Interviewer: The target is the luciferase family protein YtmO, from Enterobacterales.

Target sequence: MSYRISILDKSPLAAGETAAQALARTLTLAQHAEAWGYHRFWVAEHHNTDQLASPSPELVIAWLLGHTRRIRLGSGGVMLQHYSPYKVAENFNLLAALAPGRIDLGVGKAPGGLPLSTRALQQGLHQEEKGTFADQLAQLDNWLSLTEPGERRAYAPRRSRRAGRRFSARRQPGEC

Starting minibinder: DDDFFEDGFINIFIEIEDEDDDELELFEIKFDYDLSKNTANLSEEDLEKMHEYVMEVVEELEEEE

Predicted starting complex, target first:
């Protein structure tokens, strides 16, 4: 009665598959999960690998939104160390504006890839200003918490803040 | 951590809501893909079996209350 079912799919590539084929399977799974009444579908983030086909969960989520109607879609999770917290908030507020009440933002502190991709992704960041993961979460929360009506400048569409309020797909202590 | 290196699974989480606290409990189920074979395509039969197993686990969790 109080149970909700969620799926996390990492979009793995089977032998001989293209990324498009792996993501087509991801879509099929999301549509079945919706038909079964599952609550949520999480999309992972991985970089610089030929084994997983989802480097940009916000893009995959946007695509899945066009092919589903009700199921919640979310990142499980954005590898926050690679990005400005402002840009992460901006992307997910846009998703929430397109699909109110359907978007979840999970984040993680791992790089999701090998050092080459980490270095490339962070090339434009001021490392000394990035802070700890806790600092990054606080910055993200600040940008997500801004009230839409009359408080936000026009560089982002108006959005529901509550749909994008999940900060962490954190593991329990001792699982890491 | 094993999240980065674990491919070939579908992770299903059963979220358990308890009235007495502010937290959700998660029960995790992993279903293997066979990435070495072309059977990574999810047939309707594979999906139905997966869903049936998930619902069996939900039923068992409800009975443990």
């Amino acid at each position: 009665m109080s149970y909700r079912i969620s799926i996390l799919d990492k979009s793995p590539l089977a032998a001989g598959e293209t990324a498009a084929q792996a993501l087509a399977r991801t879509l099929t799974l999301a549509q079945h999960a919706e038909a079964w009444g599952y609550h949520r579908f999480w999309v992972a983030e991985h970089h610089n690998t030929d084994q997983l086909a989802s480097p940009s969960p916000e893009l995959v989520i946007a695509w899945l939104l066009g092919h589903t109607r009700r199921i919640r879609l979310g990142s499980g999770g954005v590898m926050l160390q690679h990005y400005s917290p402002y840009k992460v908030a901006e992307n997910f507020n846009l998703l929430a504006a397109l699909a109110p009440g359907r978007i979840d933002l999970g984040v993680g502190k791992a790089p999701g890839g090998l050092p080459l991709s980490t270095r490339a992704l962070q090339q434009g960041l001021h490392q000394e200003e990035k802070g700890t993961f806790a600092d990054q979460l606080a910055q993200l929360d600040n940008w997500l918490s801004l009230t839409e009506p009359g408080e936000r400048r026009a560089y982002a569409p108006r959005r529901s803040r509550r749909a994008g309020r999940r900060f962490s797909a954190r593991r329990q202590p001792g699982e890491c | 951590d094993d999240d980065f290196f674990e491919d070939g699974f579908i992770n299903i989480f059963i979220e358990i809501e308890d009235e007495d606290d502010d937290e959700l409990e998660l029960f995790e189920i992993k279903f293997d893909y066979d990435l070495s074979k072309n059977t990574a395509n999810l047939s309707e039969e594979d999906l139905e079996k997966m869903h049936e197993y998930v619902m069996e686990v939900v039923e068992e969790l409800e009975e443990e209350e």

Designer: Every structure and binding change here is a computer prediction, and none is a lab measurement.

Interviewer: The first candidate swaps the binder's asparagine 11 to glutamine. How does it stack up against the starting design?

Designer: Roughly level in predicted binding. Asn11, in the binder's first strand, pairs its backbone with the target's Leu8 and rests against it. Gln11 only grazes the target's Asp9 and Pro12 as the binder moves. The contacts don't explain why that costs so little. The start remains the working design.

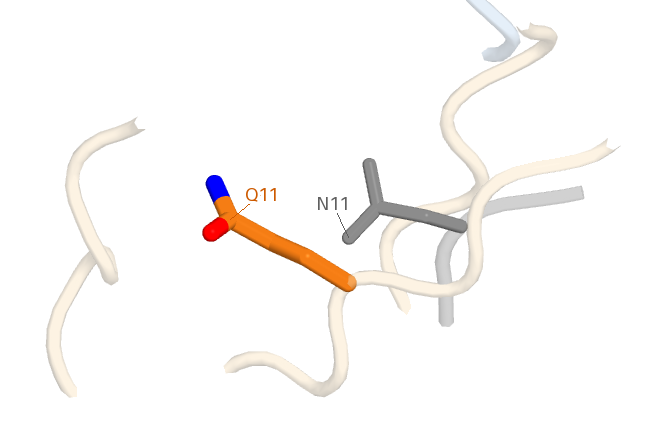
Asparagine 11 to glutamine, with the old binder overlaid on the new pose, old side chain gray, new orange, and no target residue (blue in these close-ups) near enough to draw. Only one of the repeated predictions is pictured each time, with dashes for its possible hydrogen bonds; the text goes by what most predictions agree on, which may be fewer bonds.

Interviewer: Do phenylalanine 9 to aspartate, glutamate 17 to histidine and glutamate 62 to leucine make it bind more tightly?

Designer: Yes, more tightly in the prediction. Phe9, on the first strand, hardly reached the target, whereas Asp9 pairs its backbone with the target's Lys10 and touches Pro12. His17 keeps the backbone bond to the target's Ser2. In the helix, Leu62 gives up a backbone bond to the target's Tyr3 but lies against both Tyr3 and Met1, greasy neighbours that suit leucine. Longer strand pairing and hydrophobic contact may both help, though no swap is isolated. All three enter the working design.

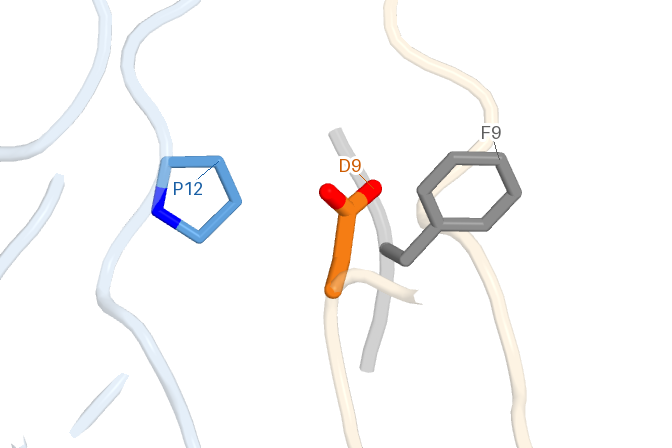
Phenylalanine 9 to aspartate, with the target's Pro12.

Interviewer: Is asparagine 11 to glutamine favourable alongside phenylalanine 27 to tyrosine and alanine 40 to glycine?

Designer: The set is predicted to be neutral. This time Gln11 keeps the backbone bond to the target's Leu8. Position 27, on the second strand, makes no lasting contact either way, and loop residue 40 moves its backbone bond from the target's Arg25 to Glu17. None is kept.

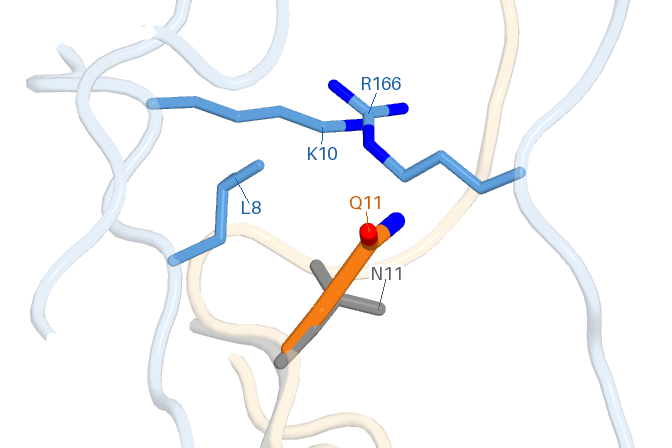
Asparagine 11 to glutamine, with the target's Leu8, Lys10 and Arg166.

Interviewer: How does glutamate 65 to asparagine compare with the working design?

Designer: About level, as modelled. The binder's last residue goes from lying free to touching the target's Met1, but its own Leu62 loses Met1. That looks like an even trade, and the swap is dropped.

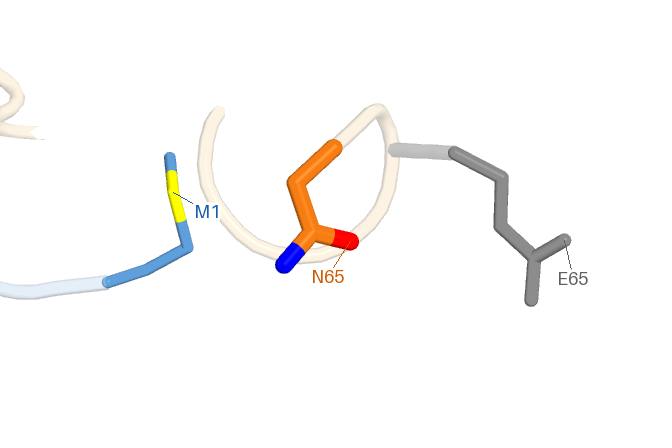
Glutamate 65 to asparagine, with the target's Met1.

Interviewer: Does glutamate 25 to aspartate tighten binding?

Designer: No, it is predicted to bind about as tightly. Neither acid holds on to the target from this second-strand position, so shortening it probably matters little. Glu25 stays.

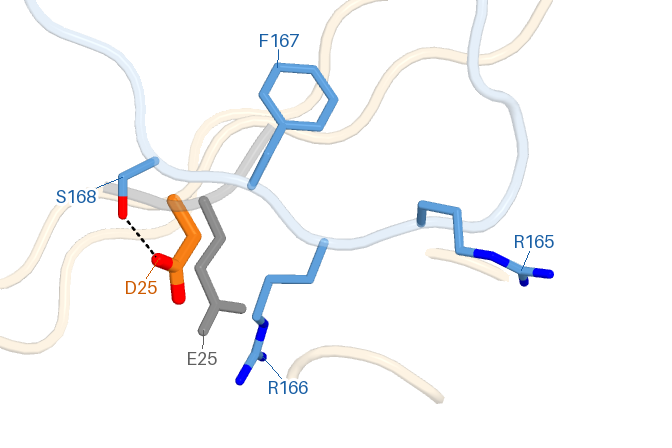
Glutamate 25 to aspartate, with the target's Arg165 to Ser168.

Interviewer: Is it favourable to combine glutamate 6 to glycine, phenylalanine 27 to tyrosine and alanine 40 to glycine?

Designer: Neither favourable nor harmful in the prediction. Loop residue 6 bonds to the target's Lys10 through its backbone, which glycine can still do. Tyr27 gains contact with the target's Arg171, while Gly40 loses its bond to Arg25. The working design is unchanged.

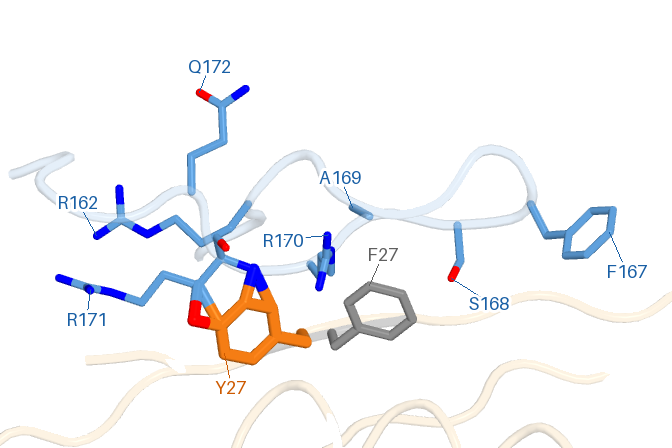
Phenylalanine 27 to tyrosine, with the target's Arg162 and Phe167 to Gln172.

Interviewer: Where does glutamate 6 to glutamine stand?

Designer: Roughly level in computed binding. The backbone bond to the target's Lys10 survives again, suggesting that the negative charge here is dispensable. The binder's Asn41 also gains a hydrogen bond to the target's Arg25, without evident benefit. Glu6 stays.

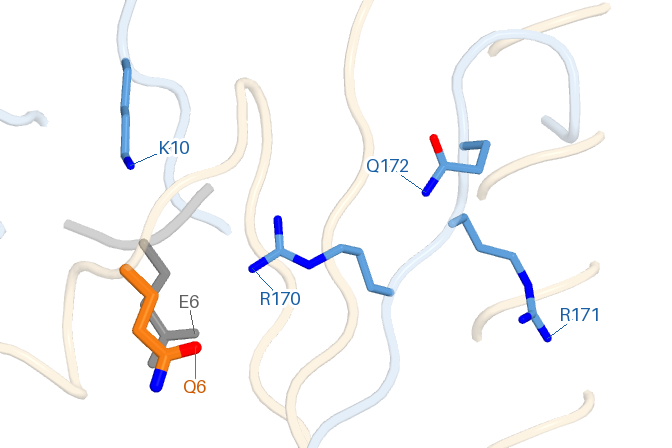
Glutamate 6 to glutamine, with the target's Lys10 and Arg170 to Gln172.

Interviewer: Do phenylalanine 13 to serine, glutamate 19 to leucine and leucine 35 to valine give tighter binding?

Designer: No, predicted binding is weaker. Phe13 anchored the first strand, pairing with the target's Ser6 and laying its ring against Ser6 and Trp42. The binder now sits differently, with Ser13 merely skimming the target's Arg171 to Pro173. Leu19 gains contact with the target's Arg4, and Val35 keeps Pro12 and Ala14. Losing the large hydrophobic side chain at 13 is a plausible cause, though not an isolated one. All three are dropped.

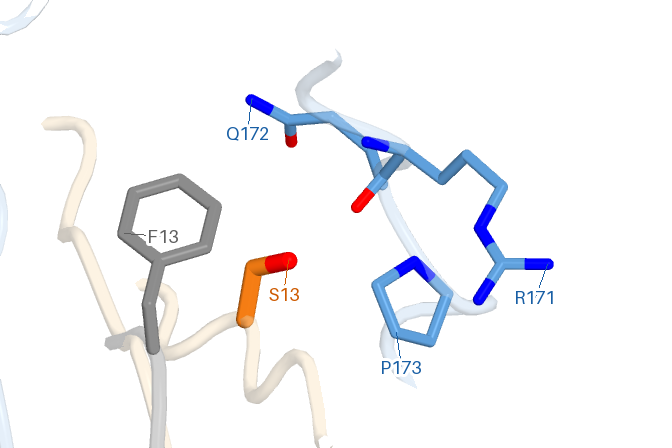
Phenylalanine 13 to serine, with the old binder overlaid on the new pose and the target's Arg171, Gln172 and Pro173.

Interviewer: Are glutamate 25 to aspartate, tyrosine 33 to glycine and leucine 62 to glutamine favourable together?

Designer: No, they are predicted to be strongly unfavourable. Tyr33, in a binder loop, hydrogen-bonded to the target's Asp9 and nestled against Asp9, Pro12 and Arg25. Glycine does none of that, and the nearby Leu35 loses the target's Ala14. Gln62 keeps the target's Tyr3 but loses Met1. Asp25 was neutral alone, so I suspect the missing tyrosine most, although position 62 may share the blame. Nothing carries forward.

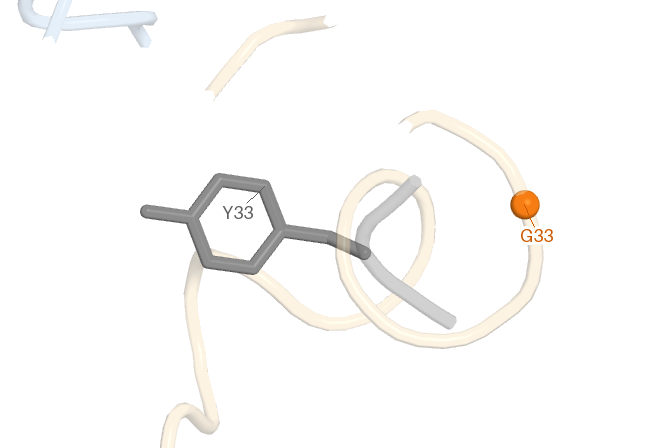
Tyrosine 33 to glycine, with the old binder overlaid on the new pose and no target residue near enough to draw.

Interviewer: How do isoleucine 10 to aspartate, asparagine 11 to proline and alanine 40 to leucine stack up?

Designer: Behind the working design in the prediction. Ile10 sat against the target's Ile7 and Leu29, a hydrophobic patch ill suited to a charge, and Asp10 instead makes a backbone bond to Lys10. Proline lacks the backbone hydrogen used in regular strand pairing, and the strand slips: position 11 pairs with the target's Lys10 instead of Leu8, and Phe13 with Leu8 instead of Ser6. Leu40 also loses the bond to the target's Arg25. The slip may explain the decline, and the set is discarded.

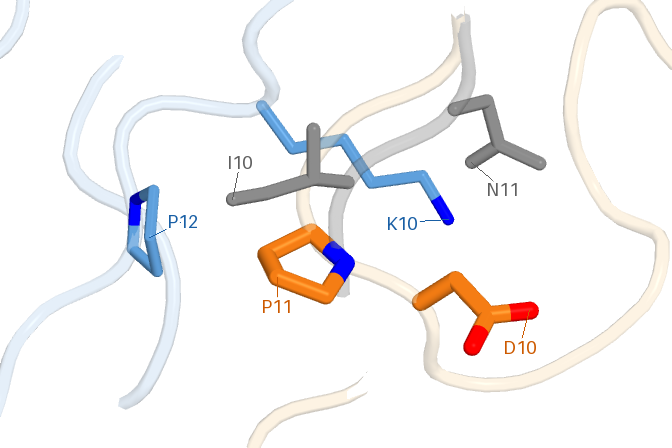
Asparagine 11 to proline and isoleucine 10 to aspartate, with the old binder overlaid on the new pose and the target's Lys10 and Pro12.

Interviewer: Does it bind more tightly with phenylalanine 5 to tryptophan, phenylalanine 13 to leucine and lysine 30 to glutamate?

Designer: No, about as tightly, as modelled. Loop residue 5 trades the target's Gly76 for Leu8, Trp42 and a backbone bond to Lys10. Leu13 keeps its pairing with the target's Ser6 but loses Trp42, so Trp5 may be compensating. On the second strand, Glu30 bonds to the target's Ser168, where lysine had no lasting partner. None is adopted.

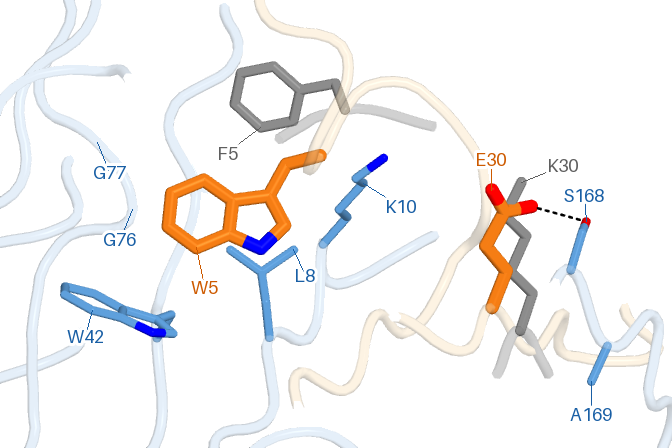
Phenylalanine 5 to tryptophan and lysine 30 to glutamate, with target residues including Leu8, Lys10, Trp42 and Ser168.

Interviewer: Is asparagine 11 to serine favourable?

Designer: Predicted to be neutral. Serine no longer leans on the target's Leu8 but keeps the backbone bond to it. With glutamine also tolerated, this position seems indifferent among these polar side chains. Asn11 stays.

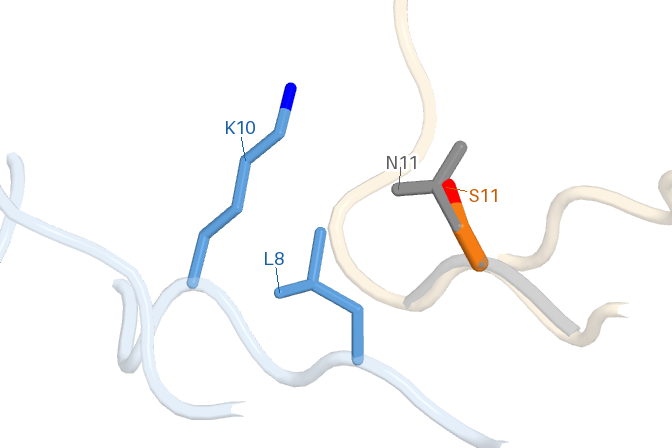
Asparagine 11 to serine, with the target's Leu8 and Lys10.

Interviewer: How do aspartate 2 to threonine, phenylalanine 4 to glutamine and leucine 26 to phenylalanine compare?

Designer: Roughly level in predicted binding. Thr2 loses a salt bridge to the target's Arg171, and Gln4 loses contact with its Trp42, Gly76 and Pro157. Second-strand position 26 only brushes the target either way. The binder's opening loop changes partners between models, so its contacts may be worth little. The working design stands.

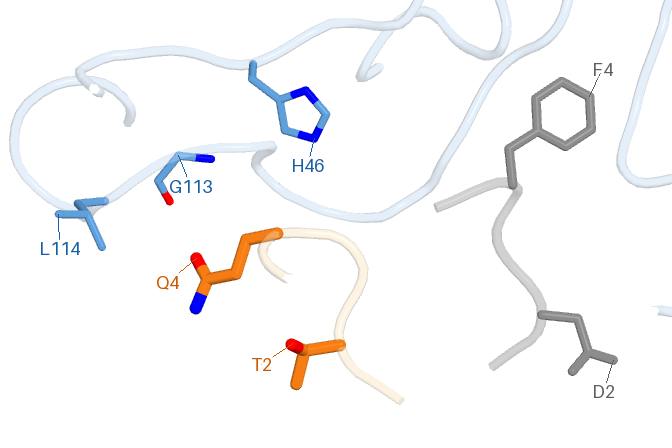
Phenylalanine 4 to glutamine and aspartate 2 to threonine, with the old binder overlaid on the new pose and the target's His46, Gly113 and Leu114.

Interviewer: Does leucine 47 to tyrosine tighten binding?

Designer: Yes, it is predicted to. From the binder's helix, Leu47 touched the target's His32 and Trp36. Tyrosine keeps those and reaches Thr28 and Leu29, so its larger ring seems to cover this partly aromatic helix face better. The second strand also engages: the binder's Glu28 forms a salt bridge with the target's Arg166 and pairs with Phe167, while its Lys30 pairs with Ala169. Tyr47 joins the working design.

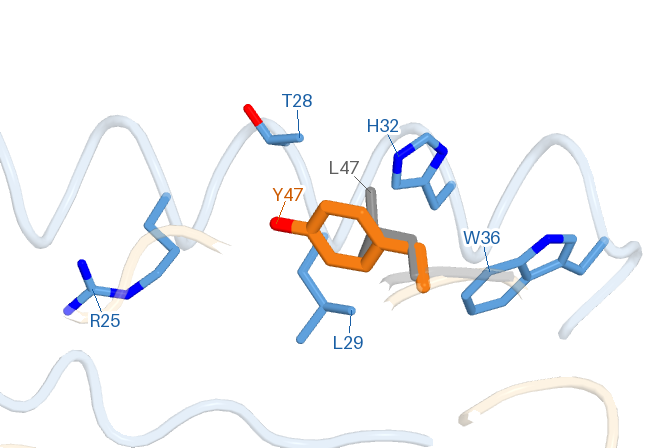
Leucine 47 to tyrosine, with the target's Arg25, Thr28, Leu29, His32 and Trp36.

Interviewer: Is leucine 35 to glycine favourable?

Designer: No, unfavourable in the prediction. Leu35 rested on the target's Pro12 and Ala14 and paired its backbone with Ala15. Glycine loses all of this, and some second-strand contacts go too. The hydrophobic side chain probably pins this binder loop in place. Leu35 stays.

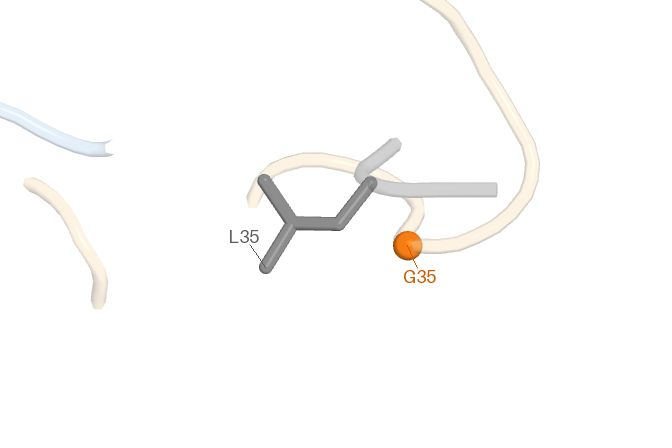
Leucine 35 to glycine, with the old binder overlaid on the new pose and no target residue near enough to draw.

Interviewer: Where does lysine 30 to glutamine stand?

Designer: About level, as computed. Lys30 paired its backbone with the target's Ala169 and Arg171, but sat against the likewise positive Arg170. Glutamine removes that repulsion yet makes only glancing contact. The effects may cancel, and Lys30 remains.

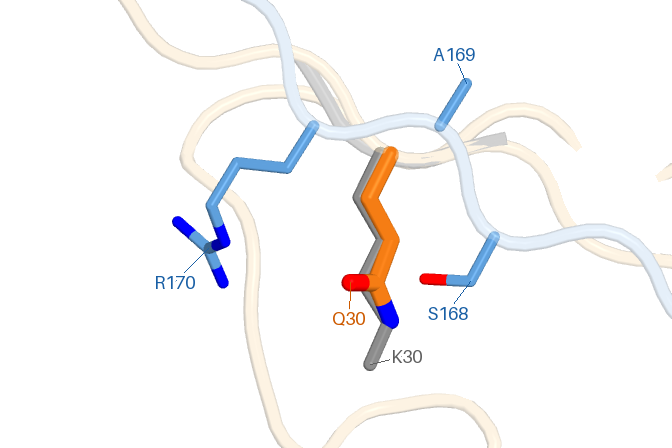
Lysine 30 to glutamine, with the target's Ser168, Ala169 and Arg170.

Interviewer: Do isoleucine 10 to aspartate, lysine 30 to aspartate and tyrosine 47 to leucine bind the target more tightly?

Designer: No, less tightly in the prediction. Asp10 again leaves the target's Ile7 and Leu29, and position 11 again slips to the target's Lys10, this time without proline. Asp30 loses the second-strand pairing, and Leu47 gives up the target's Thr28 and Leu29, undoing an earlier gain. Each could contribute, and none is kept.

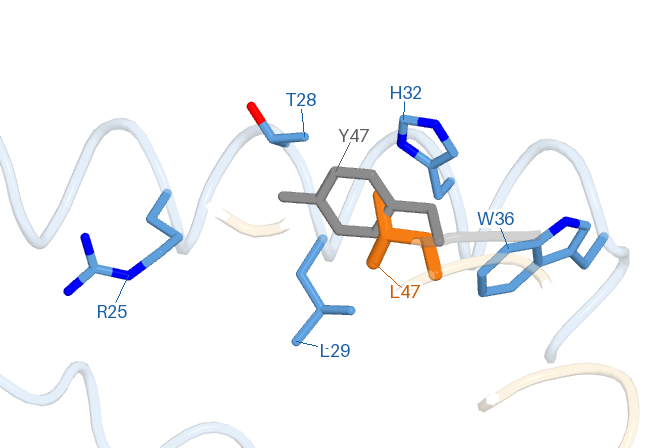
Tyrosine 47 to leucine, with the target's Arg25, Thr28, Leu29, His32 and Trp36.

Interviewer: Is aspartate 7 to glutamate favourable?

Designer: Neutral, as predicted binding goes. Either acid in this binder loop only grazes the target's Lys10, so the extra length seems to buy nothing. Asp7 stays.

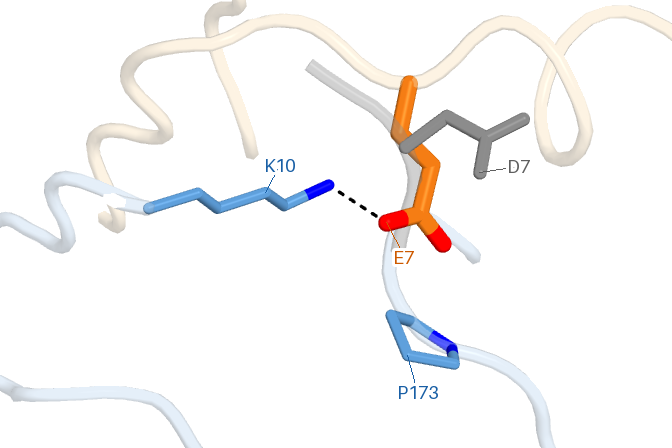
Aspartate 7 to glutamate, with the old binder overlaid on the new pose and the target's Lys10 and Pro173.

Interviewer: Which design comes out best overall?

Designer: The one carrying phenylalanine 9 to aspartate, glutamate 17 to histidine, leucine 47 to tyrosine and glutamate 62 to leucine. Its predicted binding is far better than the start's, and its interface is modelled with confidence.

Final sequence: DDDFFEDGDINIFIEIHDEDDDELELFEIKFDYDLSKNTANLSEEDYEKMHEYVMEVVEELLEEE

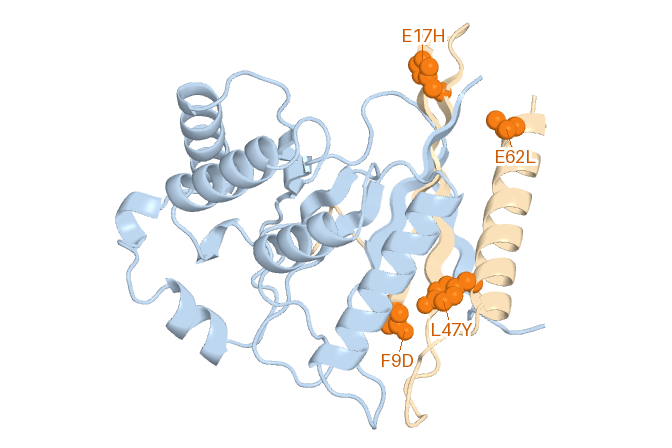
The whole final complex, target pale blue and binder pale orange, with side chains that differ from the start as orange spheres.

Interviewer: What does this target want from a binder?

Designer: The predictions favor a first strand, binder positions 9 to 17, paired in register along the target's Lys10 to Ser2, and a second strand paired along its Phe167 to Arg171. They favor hydrophobic side chains at binder position 10, against Ile7 and Leu29, and at 13, near Trp42. The binder's loop appears to need Tyr33 and a hydrophobic residue at 35 around the target's Pro12. Its helix does better with tyrosine than leucine at 47, and leucine at 62 fits the target's Met1 and Tyr3.

The best-isolated evidence is for positions 35 and 47, while that for 10, 13, 33 and 62 comes from combined swaps. Binder positions 6, 7, 11, 25 and 65 tolerate modest polar changes. The predictions argue against glycine at 35 and, less directly, against glycine at 33, serine at 13, aspartate at 10 and proline at 11.